The target is the guanylate cyclase domain of adenylate cyclase from Schizosaccharomyces pombe.

Target sequence: AMVFTDIKNSTLLWERHPIAMRSAIKTHNTIMRRQLRATGGYEVKTEGDAFMVCFQTVPAALLWCFSVQLQLLSADWPNEIVESVQGRLVLGSKNEVLYRGLSVRIGVNYGVTVSELDPITRRMDYYGPVVNRTSRVV

Starting minibinder sequence: SAMRRILKRFVESLSPAQIYLLTRMVKRVIRMWRGGSKKEKRELREENKELFSLLLMFSKRQKAVMRRKGNKRKVEAFQKLIEAAQALLGEMN

Co-folded model of the target and the binder:
Amino acid sequence: AMVFTDIKNSTLLWERHPIAMRSAIKTHNTIMRRQLRATGGYEVKTEGDAFMVCFQTVPAALLWCFSVQLQLLSADWPNEIVESVQGRLVLGSKNEVLYRGLSVRIGVNYGVTVSELDPITRRMDYYGPVVNRTSRVV
Amino acid sequence: SAMRRILKRFVESLSPAQIYLLTRMVKRVIRMWRGGSKKEKRELREENKELFSLLLMFSKRQKAVMRRKGNKRKVEAFQKLIEAAQALLGEMN
Repeated sequence: AMVFTDIKNSTLLWERHPIAMRSAIKTHNTIMRRQLRATGGYEVKTEGDAFMVCFQTVPAALLWCFSVQLQLLSADWPNEIVESVQGRLVLGSKNEVLYRGLSVRIGVNYGVTVSELDPITRRMDYYGPVVNRTSRVV
Repeated sequence: SAMRRILKRFVESLSPAQIYLLTRMVKRVIRMWRGGSKKEKRELREENKELFSLLLMFSKRQKAVMRRKGNKRKVEAFQKLIEAAQALLGEMN
């Protein structure tokens, strides 16, 4: 299984908070890589804030996605990030935390084989705060 | 197995907010499952059933622990997660 991630609004956050973003990226990457080791995944490629990782099984991929999204939500982000519009705490109507800190989009592709059903963007699903923000903002 | 141990510790560590967020993630997986082809469903069924059956089992266990401790917030949150996991497993049968 292949998994792709990127940070929502990272260009804007870099422009407005470059020093804080340097620290935030380090925290993000540490969480990604620590959880990748715990779930048995492999880092295929990383370009800036975008991760491409793979797993031998779909359950491992999904557990990684759940784990990183929940840990990113709880991470110790720089004040500039959590005070920004993009990174501040947002609660849902049922007291669920929707957003806090860096919002990461995650897409899951169930296979690495080529198929007519497997263009990454059409098969990617997002898990976590970014999905809810996108649904509500649009 | 290692997956079982990892998932057990994961569920035991969840805050109420994290439980609600995980519930929404599970509901998203229901949508993905419904949109999958018959071939994909057949190929992925047993792997996904194992994961979500374990998630369901540990969620029920942790709800019972929280109920005995009087933690109403976690009991309510785990109830929603349990319902979502049950719905997903029903889709996979």

All structures and binding effects described here are computed predictions, not laboratory measurements.

## Trial 1

The starting design is the first reference, and it receives the swaps M3Y, L22M and E40W. Binder M3 in helix 1 rests on target P59, L22 in helix 2 meets target F66, and E40 in helix 3 forms a salt bridge with target R123.

The model predicts impaired binding, so the reference stays. The variant has no reliable bound structure to show which swap is responsible.

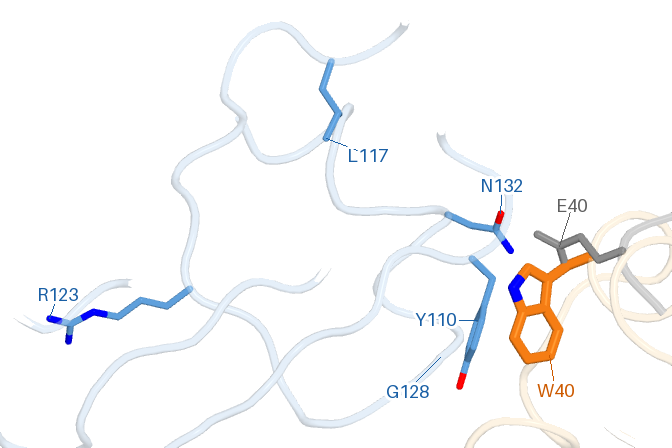
E40W, with the old side chain gray, the new one orange, and target Y110, L117, R123, G128 and N132 blue. These views use one predicted model apiece and draw its polar contacts as dashes; the text counts only contacts that most of the models share.

## Trial 2

Y20K and R28M alter helix 2, where the old side chains touch target E96 and Y127, respectively. E47F replaces a helix 3 glutamate lying against target P59.

Predicted binding is diminished, and the swaps are dropped. A lysine near target E96 looks attractive on paper, but the modelled complex is too uncertain to show whether the charges pair.

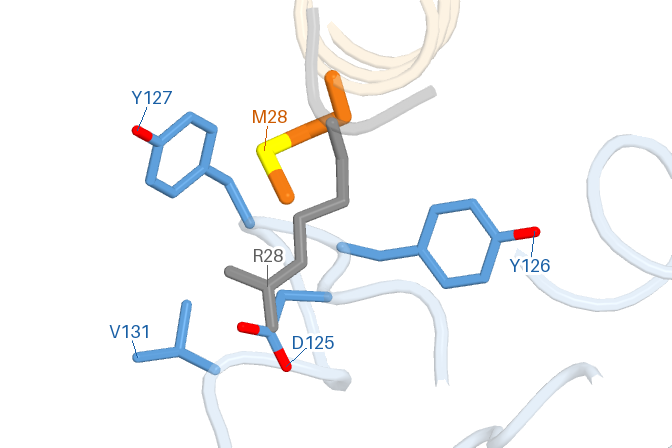
R28M with target D125, Y126, Y127 and V131.

## Trial 3

The swaps are M3L, F10L and E47N. Binder M3 and E47 both touch target P59, while F10 in helix 1 spreads across L63, F66, S67 and L70 of a target helix.

Computed binding shows a large increase, and this variant becomes the reference. L3 stays on target P59, N47 meets target V58, and L10 keeps only target L70. Binder R24 gains hydrogen bonds to the backbone of target V97 and L98, L21 reaches target Q69, and R28 leaves target Y127. The smaller leucine at position 10 may let helix 2 settle more favorably, though no swap is tested alone.

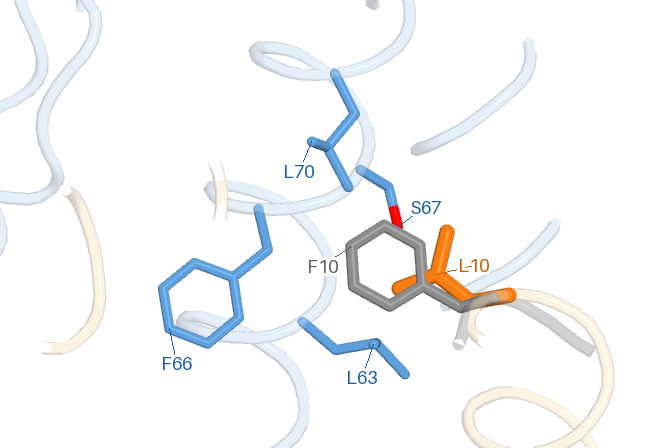
F10L with target L63, F66, S67 and L70.

## Trial 4

L10F puts the ring back beside target L70. In helix 2, R24V replaces the arginine bonded to target V97 and L98, and R28I replaces one that only grazes target V130, V131 and N132.

Relative to the reference, this is predicted to be a far poorer binder, and it is discarded. No dependable structure emerges, but valine's side chain cannot make R24's hydrogen bonds, and F10 may undo the preceding improvement in fit.

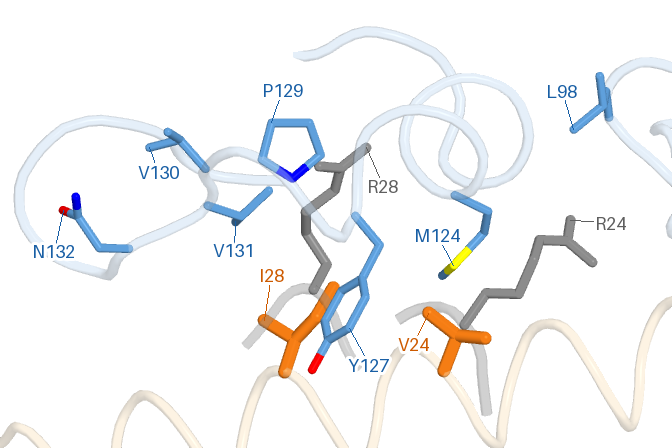
R24V and R28I with target residues including L98, V130, V131 and N132.

## Trial 5

L3Y changes the leucine on target P59, while Q18H and M32Q alter helix 2. Binder Q18 hydrogen-bonds to target S74 and the backbone of target L70, and M32 leans on target Y110 and R133.

For predicted binding, the set is strongly detrimental and is not kept. The binder's placement is uncertain. Histidine is shorter and stiffer than glutamine, so it may fail to reach both of Q18's partners.

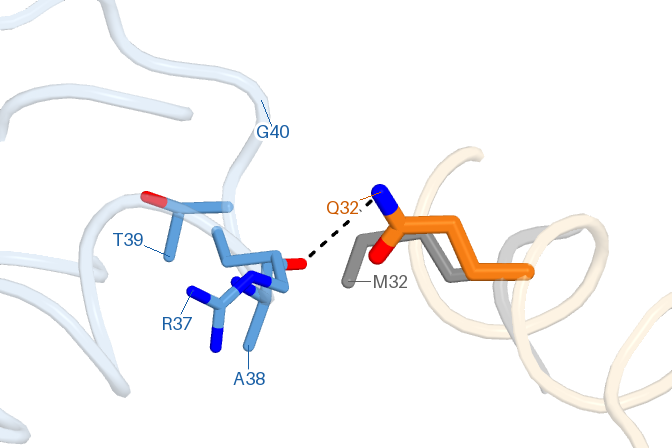
M32Q with target R37, A38, T39 and G40, the old binder overlaid on the new pose.

## Trial 6

A17F and M32H put two rings on helix 2. Binder A17 sits against V97 in a target loop, and M32 contacts target Y110 and R133.

The model reports severely impaired binding, leaving the reference in place. With no trustworthy complex to inspect, one possibility is that phenylalanine overfills a space suited to alanine's methyl group.

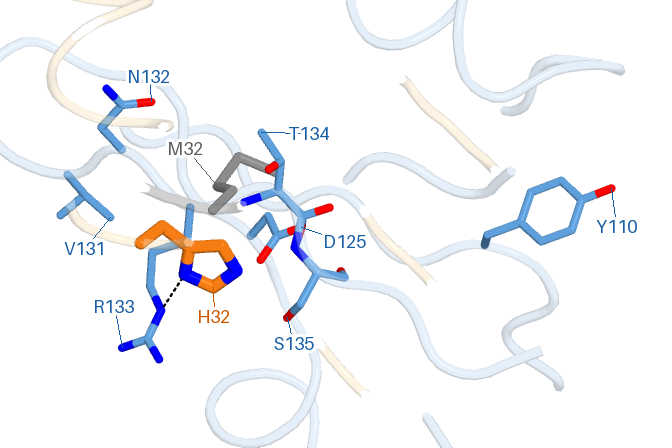
M32H with target residues including Y110, N132 and R133.

## Trial 7

A17M and Q18W enlarge two neighbors in helix 2. The alanine touches target V97, and the glutamine bonds to target L70 and S74.

The mutant's predicted binding is greatly diminished, and neither swap carries forward. Its bound arrangement is unresolved. Tryptophan cannot reproduce the hydrogen bonding of an amide, and the added bulk could hold the helix away from the target.

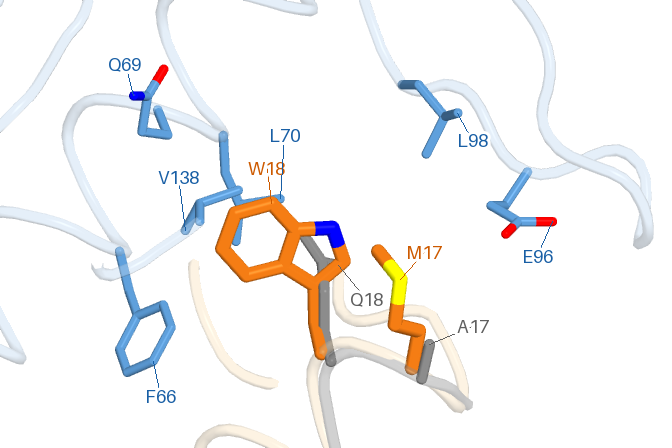
Q18W and A17M with target residues including F66, Q69, L70 and L98, the old binder overlaid on the new pose.

## Trial 8

L22I reshapes the helix 2 side chain on target F66. E40K reverses the charge of a helix 3 residue that, in this reference, pairs with target R133.

Computed binding shows a large decrease, so the reference holds. The model cannot place the binder reliably. Lysine may repel target R133, and isoleucine, which branches nearer the backbone, may fit target F66 less well.

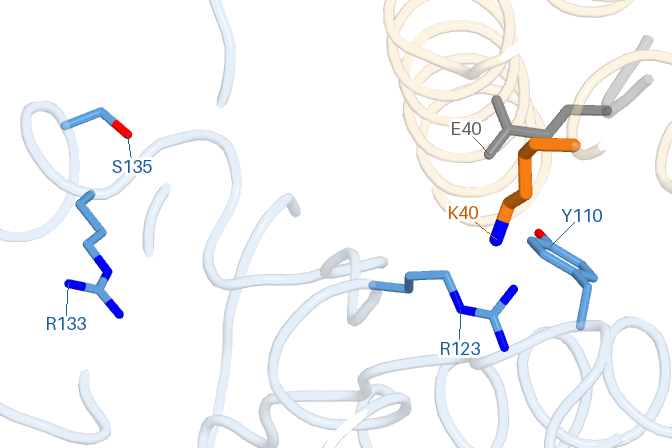
E40K with target Y110, R123, R133 and S135.

## Trial 9

L21W and R24Y introduce aromatics into helix 2. Binder L21 nestles among target Q69, L70 and L73, while R24 holds the target backbone at V97 and L98.

The pair makes a far poorer predicted binder than the reference and is set aside. There is no convincing bound structure, though crowding by tryptophan in the space leucine fills is a plausible cause.

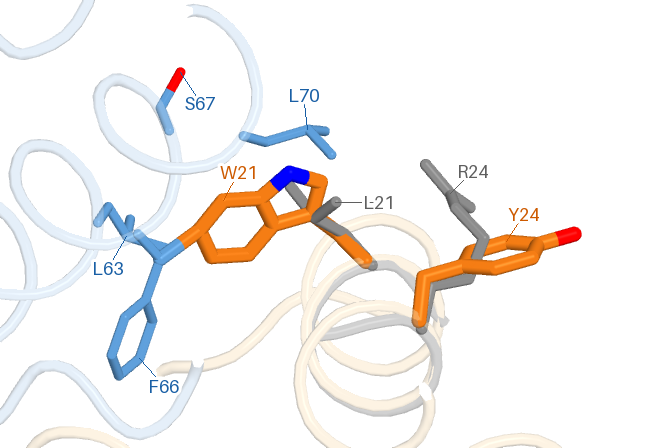
L21W and R24Y with target L63, F66, S67 and L70, the old binder overlaid on the new pose.

## Trial 10

R28Q, G36L and E40A span helix 2, the following loop and helix 3. Binder R28 brushes target V130, V131 and N132, G36 lies at the edge of target R133, and E40 forms a salt bridge with that same arginine.

For predicted binding, the combination is beneficial, and it becomes the reference. L36 now lies against target Y110, Q28 skims target V131, and A40 has no lasting partner. Binder L44 and N47 pick up target V58 and P59, respectively. New nonpolar packing may more than repay the lost salt bridge.

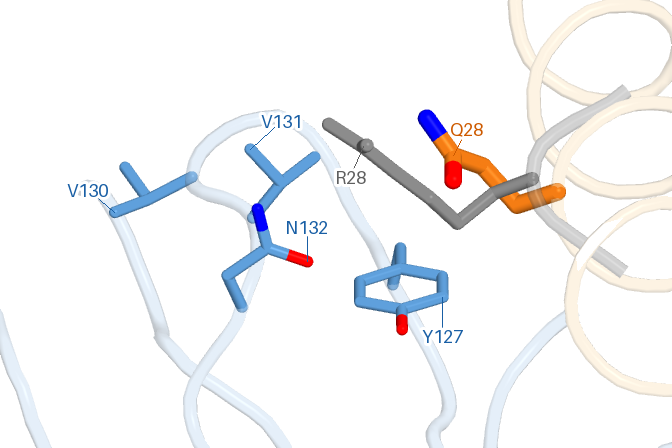
R28Q with target Y127, V130, V131 and N132.

## Trial 11

Q18L, R24W and Q28V make helix 2 more hydrophobic. Binder Q18 bonds to target L70 and S74, R24 bonds to target V97 and L98, and Q28 scarcely reaches target V131.

The model predicts heavily impaired binding, and the swaps are rejected. It offers no reliable geometry, but disrupting both sets of hydrogen bonds probably costs more than the extra nonpolar surface returns.

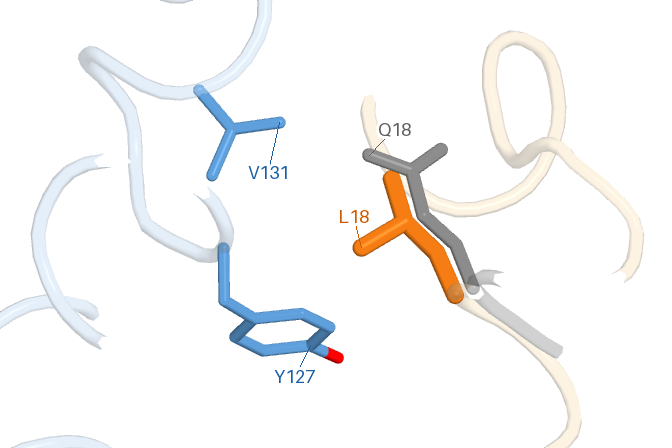
Q18L with target Y127 and V131, the old binder overlaid on the new pose.

## Trial 12

A40N and F52M both lie in helix 3. Binder A40 makes no consistent contact, whereas F52 presses against target L62 and F66.

Predicted binding is sharply diminished, so the reference is retained. N40 hydrogen-bonds to target T121, and binder R24 and Q28 gain bonds to the target backbone at P129 and Y126. M52, however, loses steady contact with the target. The added polar contacts seem unable to make up for the missing aromatic packing.

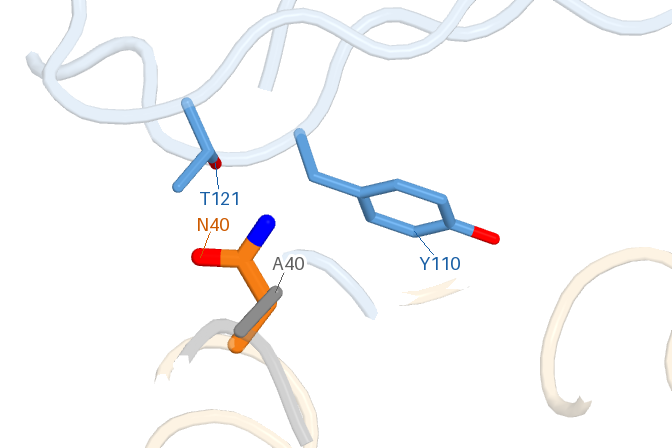
A40N with target Y110 and T121.

## Trial 13

L10M and L21V replace leucines in helices 1 and 2 that share target L70. Binder L21 also touches target Q69 and L73.

Computed binding shows a probable decrease, and the reference stays. M10 adds target L63, but the shorter V21 loses target Q69, and binder R24 comes close to target R136. Reduced reach and repulsion between the arginines could each contribute.

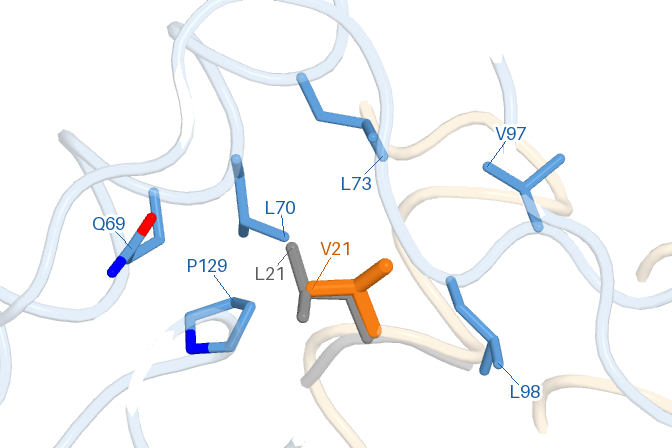
L21V with target residues including Q69, L70 and L73.

## Trial 14

I6F enlarges a helix 1 residue on target L63, R24E reverses the charge beside target V97 and L98, and A40Y puts a ring at a position without a regular partner.

Against the reference, the variant is predicted to bind far more poorly and is dropped. Its docking is uncertain. Glutamate cannot donate hydrogen bonds to backbone carbonyls as arginine can, and nearby target E96 may repel it.

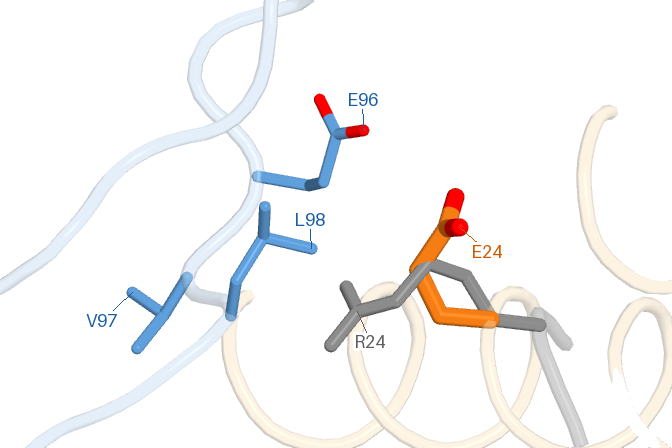
R24E with target E96, V97 and L98.

## Trial 15

A2R changes a helix 1 residue with no stable target contact. N47E restores the starting glutamate in helix 3, where asparagine touches target P59.

The pair is beneficial for predicted binding and gives the new reference. R2 hydrogen-bonds to the backbone of target A38, E47 stays on target P59, and binder N48 joins it there. Arginine's reach may secure the start of helix 1, although its effect cannot be separated from that of N47E.

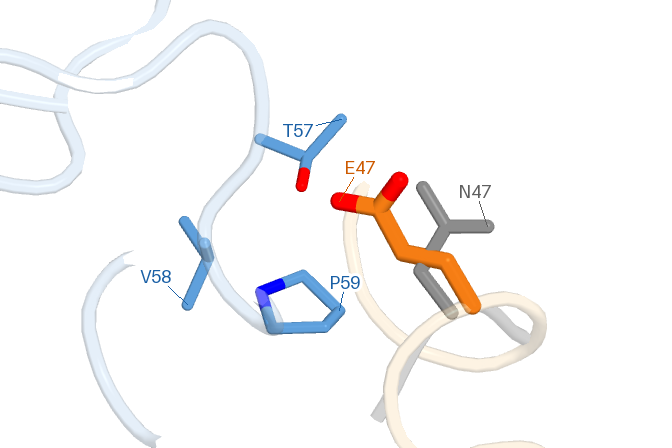
N47E with target T57, V58 and P59.

## Trial 16

The swaps are L3M, I6V and N48M. In helix 1, L3 covers target P59, A60 and L63, and I6 meets target T39 and L63. In helix 3, N48 touches target P59.

The model finds binding essentially unaltered, and the reference is kept. M3 makes only glancing contact and V6 retains just target L63, but M48 reaches target L62. Binder R2, L21 and Q28 also gain contacts with target T39, P129 and Y127, respectively. These gains may offset the looser packing at positions 3 and 6.

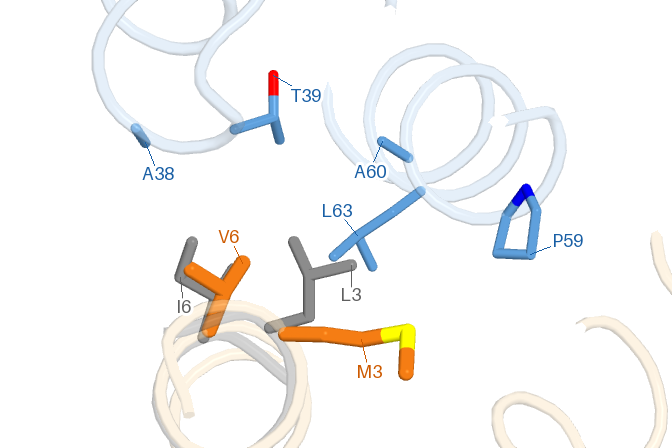
I6V and L3M with target A38, T39, P59, A60 and L63.

## Trial 17

A17R, Q28G and M32I all fall in helix 2. Binder A17 touches target V97, while Q28 and M32 have no persistent partners in this reference.

The mutant's predicted binding is diminished, and it is not adopted. R17 still meets target V97, and I32 finds target M124 and Y127. However, binder Y20 leaves target E96, L3 leaves target A60, and R24 trades its bond to target L98 for one to target V130. Bulk at position 17 may disturb the fit against the target loop, and glycine may destabilize the helix.

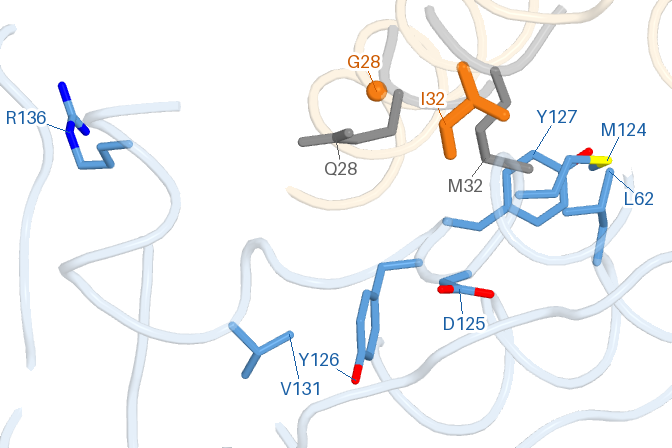
M32I and Q28G with target residues including M124, Y126, Y127 and V131.

## Trial 18

L3M, R24Y and N48L place one swap in each of helices 1, 2 and 3. Binder L3 contacts target P59, A60 and L63, R24 bonds to target V97 and L98, and N48 rests on target P59.

Computed binding shows no clear change, so the reference stands. The binder shifts, with Y24 lying against target E96, L98, P129 and V130 and hydrogen-bonding to the backbone of the last. M3 keeps only target L63, L48 makes little contact, and binder I6, A17 and Y20 lose contacts. Tyrosine's new interactions appear to balance these losses, which suggests that R24Y alone need not explain trial 9.

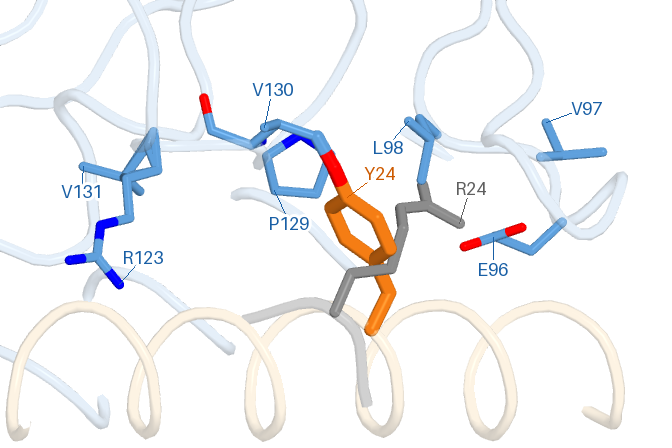
R24Y with target residues including E96, L98, P129 and V130.

## The design and its interface

The best design overall comes from trial 15 and is predicted to bind far better than the start. It carries A2R, M3L, F10L, R28Q, G36L and E40A, with position 47 back at glutamate.

Final sequence: SRLRRILKRLVESLSPAQIYLLTRMVKQVIRMWRGLSKKAKRELREENKELFSLLLMFSKRQKAVMRRKGNKRKVEAFQKLIEAAQALLGEMN

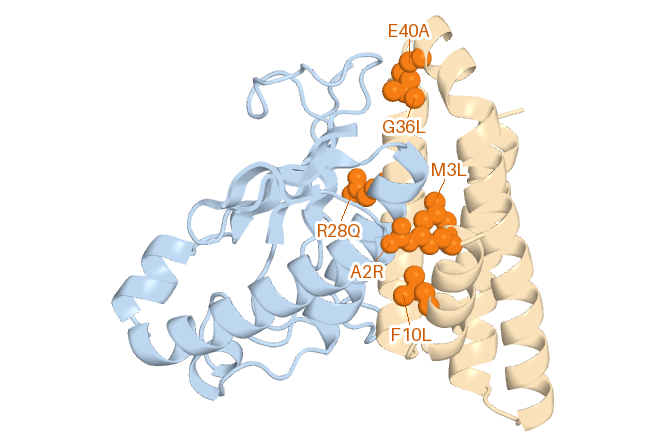
The whole final complex, with the target pale blue, the binder pale orange, and side chains that differ from the start as orange spheres.

Every trial combines swaps, so preferences at single positions are inferences. The predictions favor a closely fitted nonpolar face over the target helix bearing P59, L62, L63, F66, L70 and L73. Binder L3, I6, L10, L21, L22, M25 and L51 supply medium-sized hydrophobic side chains, and F52 adds a ring against target L62 and F66. Nearby, binder L36 and L44 cover target Y110.

Around that face, the predictions favor side chains that can hydrogen-bond to the target backbone: R2 to target A38, Q18 to target L70, and R24 to target V97 and L98. Tyrosine at 24 is tolerated in one combination, and there is some latitude for methionine at 3, valine at 6, and methionine or leucine at 48.

Predicted binding falls in variants that place bulky residues at binder positions 17 or 21, put aromatics at 3, 6 or 10, replace Q18, bring a negative charge to 24, or remove the ring at 52. Those are the changes to avoid, even when they come with new contacts elsewhere.